A minibinder against a Nitrospira DUF4258 protein

The surface that the binder covered on its target, a DUF4258 domain-containing protein from an unclassified Nitrospira, ran from the N-terminal helix across several strands and a loop. It mixed hydrophobic side chains with lysines and arginines. All structures and binding effects described here came from computation, not measurement.

Target sequence: MATSPIENIIYASPEKLREIYKKSQYPKLIREGKLTREILKDNELDAERLNETDFPSGTRTQTIIYYDFSNAELYVKVHQYVLPNGNIAGSGKPDPKVIVHNGIRYCFASPGSDLLQQT

Starting binder, 88 residues: MEEIIKKFGELLEKVEENGIDQVDVELKNGTLRVYLVKDEDEDGDSMYEFSIFLFRKDGSISAFLPSSDKEEAIEKALKTIEEFLKEL

Backbone model:
């Protein structure tokens, strides 16, 4: 019997995603180099986005996924802004956006989003 | 192989509309599952995440194939399906 992927999706706040990440095996696996790291997106912010933020010109938006090719239930996708000096903006750490943990796909939802009204 | 391609095409159409779907294809000696998530980041860029499963009597194997390019995602998925079919 196949389980529906929709039944295994939970939308979570940024704070909840950070909590799940910290308690998961991902920090250790990443630190030990046991997951494949792939940059899915790496673009310089355009003028419109720079006007919407206080980031300096030359800031890049990056999406990175850490995964295991042979295990579809083990991955985390993170986002970061990289400043022109090479430092990560904000907290200085990547922001988890998708975490697969204990058979559940936890997905980012903006604060105040209707997606956070799940039980 | 023709049924697999038909169902793969149906999956792609549904995922473009709904963002997520899966299909199961019953085979002589197992079941092939193709699961696809089309995810968008905060800038509106799409990312495709294929998960391929082959369920057999003696267990299952799987593969995870993320890509930021739709054509690359499709190529990786079809190649992996072909390789999994050799395990039957």
């Amino acid at each position: 019997m196949a389980t529906s992927p929709i039944e295994n999706i939970i939308y979570a706040s940024p704070e909840k995603l950070r909590e799940i990440y910290k308690k998961s095996q991902y920090p250790k696996l990443i630190r030990e180099g046991k997951l494949t790291r792939e940059i899915l997106k790496d673009n310089e912010l355009d003028a419109e986005r720079l006007n919407e933020t206080d980031f300096p010109s030359g800031t890049r938006t990056q999406t990175i996924i850490y995964y295991d090719f042979s295990n579809a239930e083990l991955y985390v996708k993170v986002h970061q802004y990289v400043l022109p000096n090479g430092n990560i903006a904000g907290s200085g750490k990547p922001d988890p956006k998708v975490i697969v943990h204990n058979g559940i796909r936890y997905c980012f939802a903006s604060p105040g989003s209707d997606l956070l009204q799940q039980t | 192989m023709e049924e697999i391609i038909k169902k793969f095409g149906e999956l792609l159409e549904k995922v473009e509309e709904n963002g997520i779907d899966q299909v199961d294809v019953e085979l002589k000696n197992g079941t092939l599952r193709v699961y696809l998530v089309k995810d968008e980041d905060e800038d509106g860029d799409s990312m495709y995440e294929f998960s391929i499963f082959l369920f057999r009597k003696d267990g299952s194997i799987s593969a995870f194939l993320p890509s930021s390019d739709k054509e690359e995602a499709i190529e990786k998925a079809l190649k992996t399906i072909e390789e999994f079919l050799k395990e039957l």

Each mutant was built on the baseline, the best design up to that point, and compared with it. Replacements were always in the binder.

Mutant 1. Modeling suggested that, with lysine in place of Glu49, the binder lost much of its affinity, and no reliable pose emerged. From the third strand, the glutamate had formed salt bridges with the target's Lys77 and Arg105. Reversing its charge probably turned that attraction into repulsion.

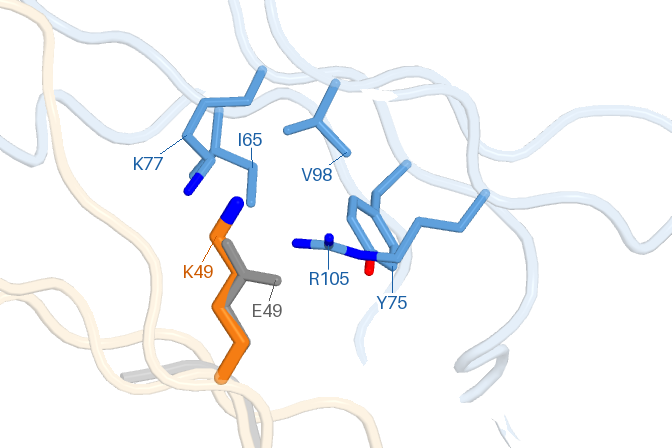
Lysine in place of Glu49, overlaid on the baseline pose near target Lys77 and Arg105, with the old side chain gray, the new one orange and target residues blue. Only one of the repeated predictions is pictured each time, with dashes for its possible hydrogen bonds; the text goes by what most predictions agree on, which may be fewer bonds.

Mutant 2. The mutant with glutamate in place of Asp41 and asparagine in place of Asp43 seemed, in the model, to bind far less strongly, with no settled placement. Both aspartates had paired with target Lys41, and Asp43, in a loop, also with target Arg49. Either the longer reach at 41 or the missing charge at 43 could have upset this network.

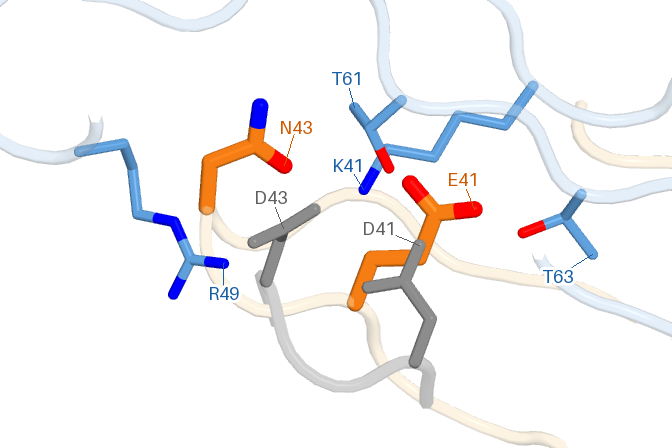
Glutamate at 41 and asparagine at 43, overlaid on the baseline pose beside target Lys41 and Arg49.

Mutant 3. With glutamine in place of Asp41 and glutamate in place of Met47, the predicted interaction suffered badly, leaving the pose uncertain. Glutamine could not form the aspartate's salt bridge. Met47, on the third strand, had rested against target Leu40, Lys41 and Thr63, where a partly buried carboxylate might also have been costly.

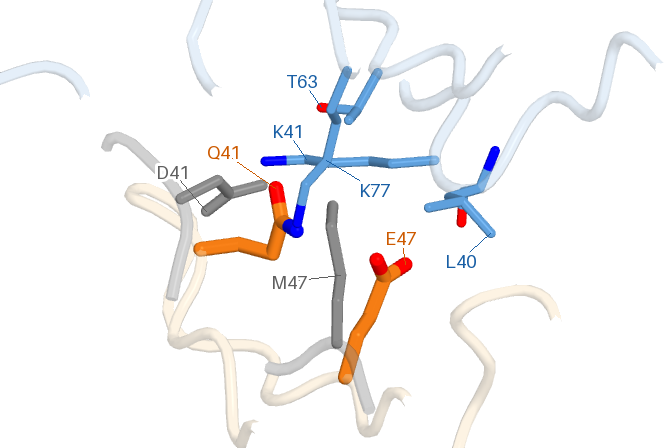
Glutamine at 41 and glutamate at 47, overlaid on the baseline pose near target Leu40, Lys41 and Thr63.

Mutant 4. When tryptophan in place of Asp41 and tyrosine in place of Asp45 were introduced, the modelled complex was much weaker and lacked a dependable geometry. Two of the three carboxylates around target Lys41 had become bulky neutral rings, so lost charge and crowding were both plausible causes.

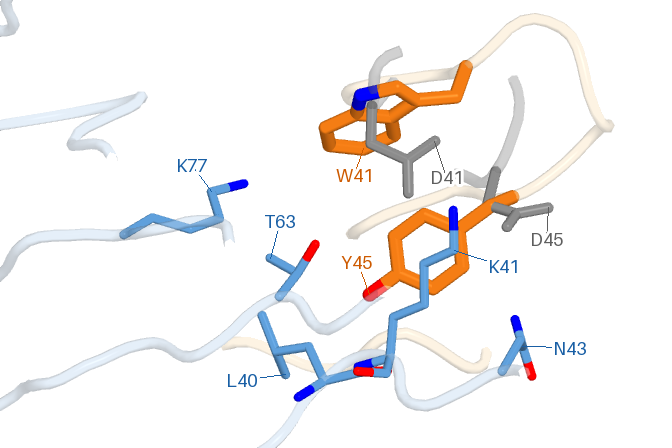
Tryptophan at 41 and tyrosine at 45, overlaid on the baseline pose around target Lys41.

Mutant 5. With alanine in place of Pro66, computed affinity declined. The fourth-strand proline had packed against target Ile65 and Tyr67, whereas alanine only grazed Glu38 and Ile65. Binder Glu49 gained a contact with Tyr75, but binder Ser62, Phe64 and Leu65 each lost one, suggesting that the rigid ring had helped seat the whole strand.

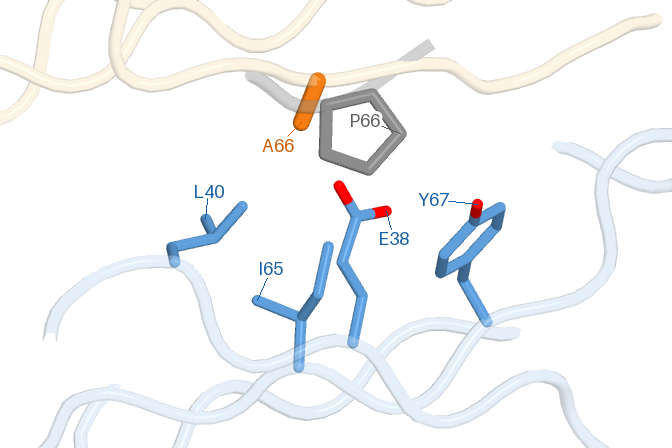
Alanine in place of Pro66, with target Glu38, Ile65 and Tyr67.

Mutant 6. Against the baseline, the mutant with threonine in place of Tyr35 and proline in place of Glu49 lost heavily on predicted affinity and had no trustworthy pose. Tyr35, on the second strand, had lain against target Pro5. Proline at 49 removed the charge facing target Lys77 and Arg105, as lysine had, and may also have distorted its strand.

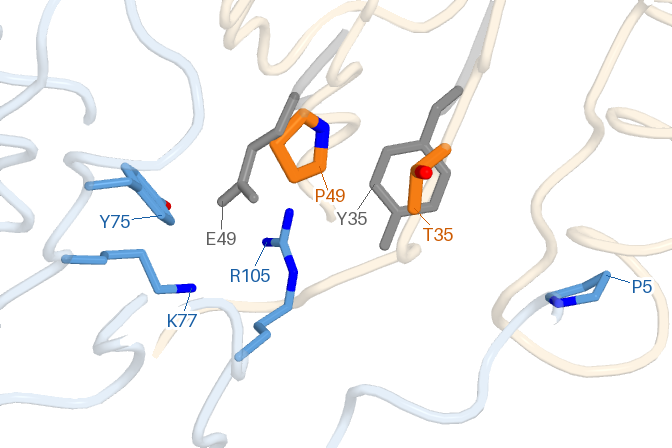
Threonine at 35 and proline at 49, with target Pro5, Lys77 and Arg105.

Mutant 7. Modeling suggested that lysine in place of Glu42, with leucine in place of Phe64, cost the binder much of its affinity and any clear placement. Glu42, in a loop, had only brushed target His79, while Phe64 had nestled among Ile65, Tyr67, Ala72 and Tyr75. Leucine might have underfilled that site, though the added positive charge near a basic surface was also suspect.

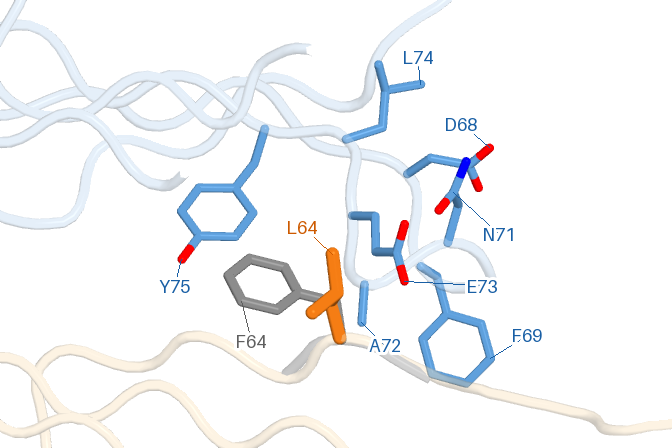
Leucine in place of Phe64, overlaid on the baseline pose near target Phe69, Ala72 and Tyr75.

Mutant 8. The mutant with alanine in place of Ser62 appeared to bind far less strongly in the prediction, which found no convincing pose. The serine had hydrogen-bonded to the backbone of target Ser70. Since only a hydroxyl was removed, that bond probably helped fasten the fourth strand to the target's loop.

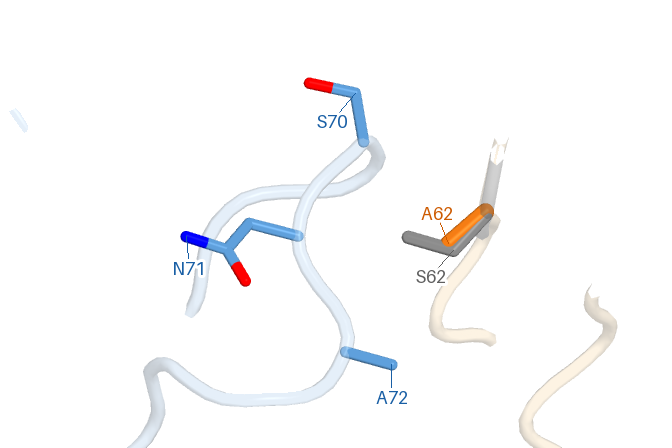
Alanine in place of Ser62, overlaid on the baseline pose beside target Ser70, Asn71 and Ala72.

Mutant 9. With glutamine in place of Thr80, the predicted interaction benefited, and this became the baseline. The threonine, on the second helix, had made no lasting contact, while the longer glutamine just reached target Phe69. So light a touch explained the gain only in part.

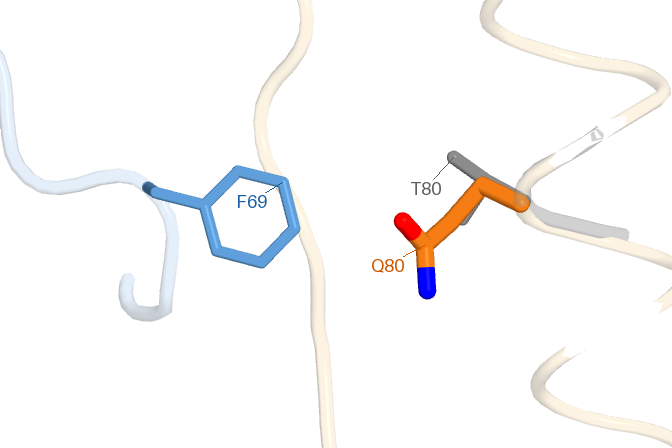
Glutamine in place of Thr80, with target Phe69.

Mutant 10. When alanine in place of Asp43 and leucine in place of Gln80 were introduced, the computed complex was far weaker and its arrangement unresolved. Alanine gave up the salt bridges to target Lys41 and Arg49. That looked more serious than altering the faint contact with Phe69, but the two effects were not separated.

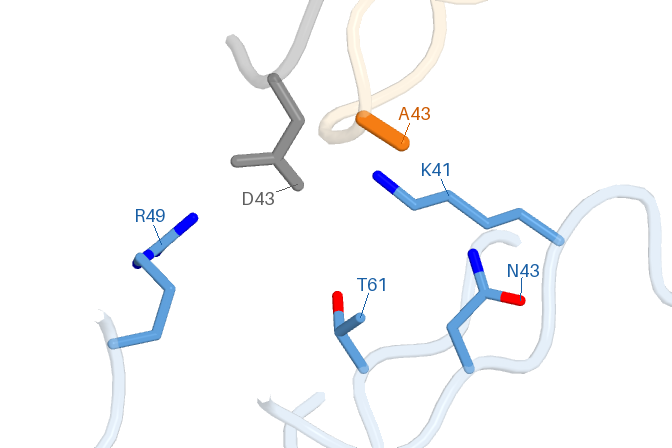
Alanine in place of Asp43, overlaid on the baseline pose near target Lys41 and Arg49.

Mutant 11. With glutamine in place of Arg33 and tyrosine in place of Phe53, affinity improved in silico, and both were carried forward. On the third strand, Phe53 had touched only target Ala72; tyrosine kept that contact, reached Ser4 and hydrogen-bonded to Glu73. On the second, glutamine skimmed target Met1 and Ala2, where arginine had held no steady contact. Either could have helped, despite binder Glu42 losing a salt bridge to Lys97.

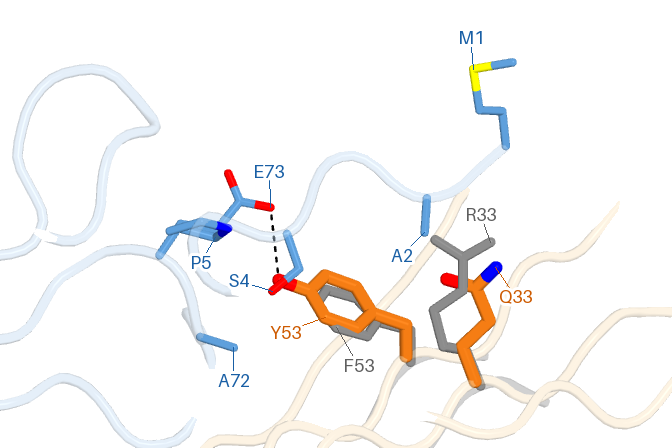
Glutamine at 33 and tyrosine at 53, with target Met1, Ala2, Ser4, Ala72 and Glu73.

Mutant 12. Against the baseline, the mutant with arginine in place of Lys6 and methionine in place of Phe64 lost by a wide margin on predicted affinity. Neither residue at 6, on the first helix, engaged the target. Methionine kept the backbone hydrogen bond to target Phe69 and most of the packing, but no longer reached Ile65. Binder Glu42 and Asp43 gained contacts, while Ser62 lost its bond to Ser70 and Asp39 its bridge to Arg105. The flexible methionine may have anchored the strand less well than the ring.

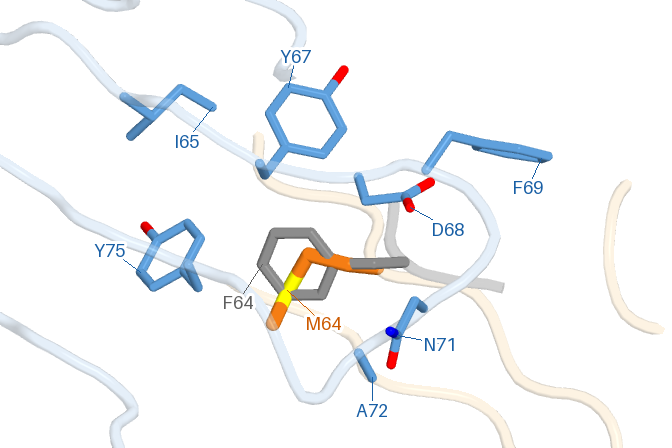
Methionine in place of Phe64, with target Ile65, Tyr67, Phe69, Ala72 and Tyr75.

Mutant 13. Modeling suggested that, with arginine in place of Lys6 and serine in place of Phe55, the binder gained affinity, and the pair entered the baseline. Arg6 again made no steady contact, and third-strand Ser55, like the phenylalanine, only grazed target Met1 and Ala2. However, binder Gln33 now packed against Met1 and hydrogen-bonded to the backbone of Ala2, which binder Tyr53 also reached. The smaller residue perhaps let the target's N-terminus settle closer. Arginine's presence here also pointed to methionine as the likelier cause of the preceding loss.

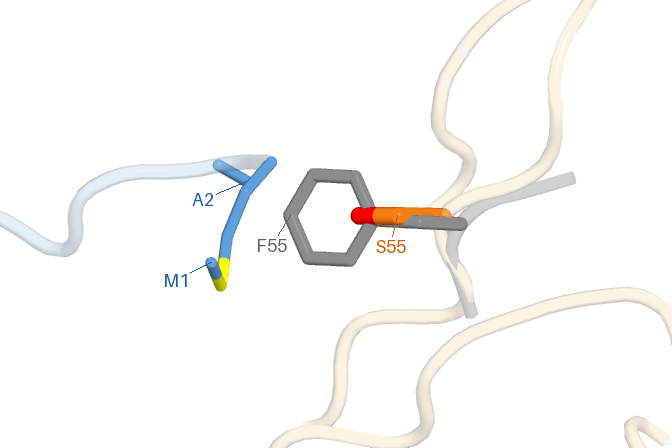
Serine in place of Phe55, with target Met1 and Ala2.

Mutant 14. The mutant with leucine in place of Gln33 seemed, by computation, to bind less strongly. Leucine packed against target Ala2 and Pro5 but could not supply the amide's hydrogen bond. Binder Gln22 gained contacts with Ser4, while Tyr35 shifted toward Pro5 and lost its bond to Glu7, and Ile20 left Ile6. The polar side chain apparently held the target's N-terminus in a more favorable position.

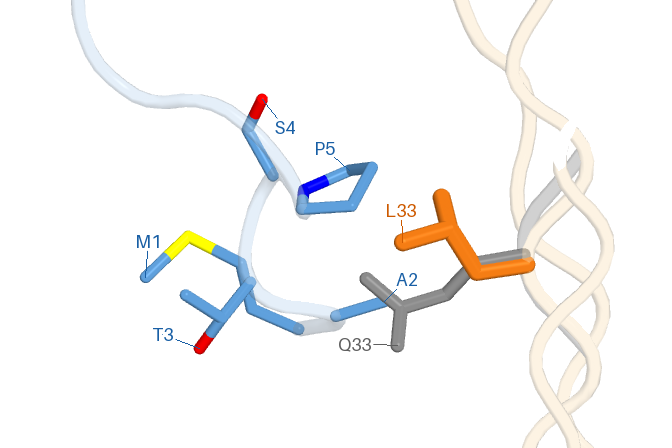
Leucine in place of Gln33, with target Met1, Ala2, Ser4 and Pro5.

Mutant 15. With isoleucine in place of Tyr53 and tyrosine in place of Phe64, the modelled interaction suffered severely, and no pose could be trusted. Isoleucine lacked both the ring that had spanned target Ala2, Ser4 and Ala72 and the hydroxyl bonded to Glu73. An extra hydroxyl at 64 might also have fitted poorly in its hydrophobic site.

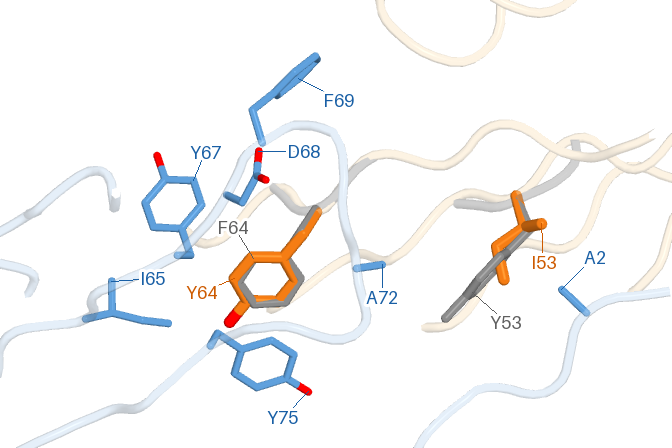
Isoleucine at 53 and tyrosine at 64, overlaid on the baseline pose near target Ala2, Tyr67, Ala72 and Tyr75.

Mutant 16. When glutamine in place of Asp45 and tryptophan in place of Leu65 were introduced, the predicted complex was much weaker, without a well-defined pose. Glutamine removed a charge that had paired with target Lys41, and tryptophan may have been too large where leucine had leaned on target Phe69.

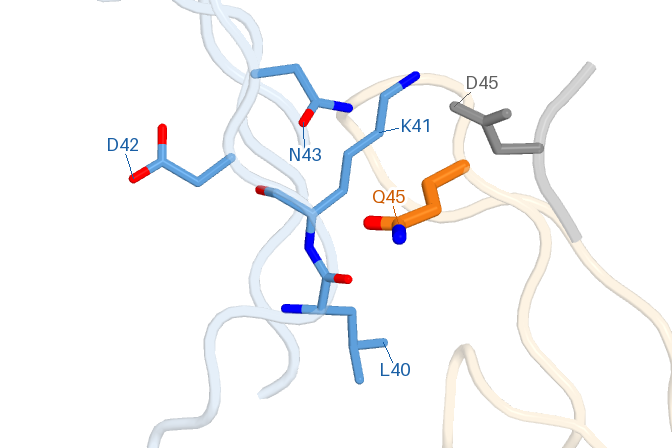
Glutamine in place of Asp45, overlaid on the baseline pose beside target Leu40 and Lys41.

The best design was mutant 13, which carried Arg6, Gln33, Tyr53, Ser55 and Gln80. It was predicted to bind far better than the starting binder, with a confidently modelled interface in which Gln80 packed against target Phe69.

Final sequence: MEEIIRKFGELLEKVEENGIDQVDVELKNGTLQVYLVKDEDEDGDSMYEFSIYLSRKDGSISAFLPSSDKEEAIEKALKQIEEFLKEL

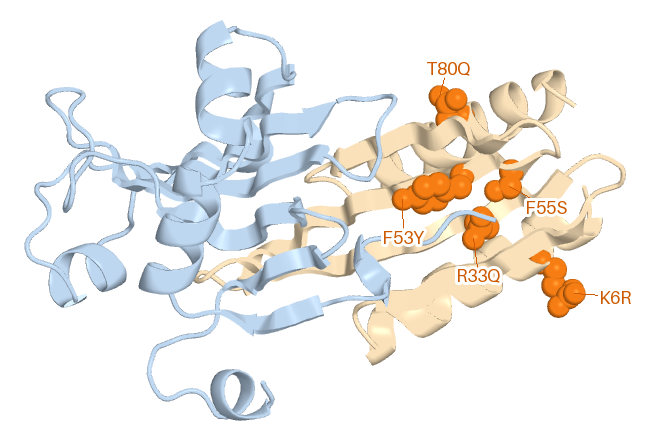
The final complex, with the target pale blue, the binder pale orange and the side chains that differ from the start as orange spheres.

The predictions favored acidic residues opposite the target's basic ones: binder Asp39 and Glu49 for Lys77 and Arg105, and binder Asp41, Asp43 and Asp45 around Lys41, with Asp43 also reaching Arg49. Beside them, binder Met47 supplied nonpolar packing against Leu40 and Thr63. Along the binder's fourth strand, they favored a hydroxyl at 62 for the target's loop backbone, phenylalanine at 64 and proline at 66 against Ile65 and Tyr67, and leucine at 65 with glutamine at 80 beside Phe69.

Near the target's N-terminus, the preferred combination was a hydrogen-bonding glutamine at 33, tyrosines at 35 and 53 to reach target Glu7 and Glu73, and a small residue at 55. The clearest things to avoid, each tested alone, were a positive charge at 49, alanine at 62 or 66, and leucine at 33. Every mutant that altered Asp41, Asp43, Asp45 or Phe64 also fared much worse in the predictions, although each of those carried a second replacement.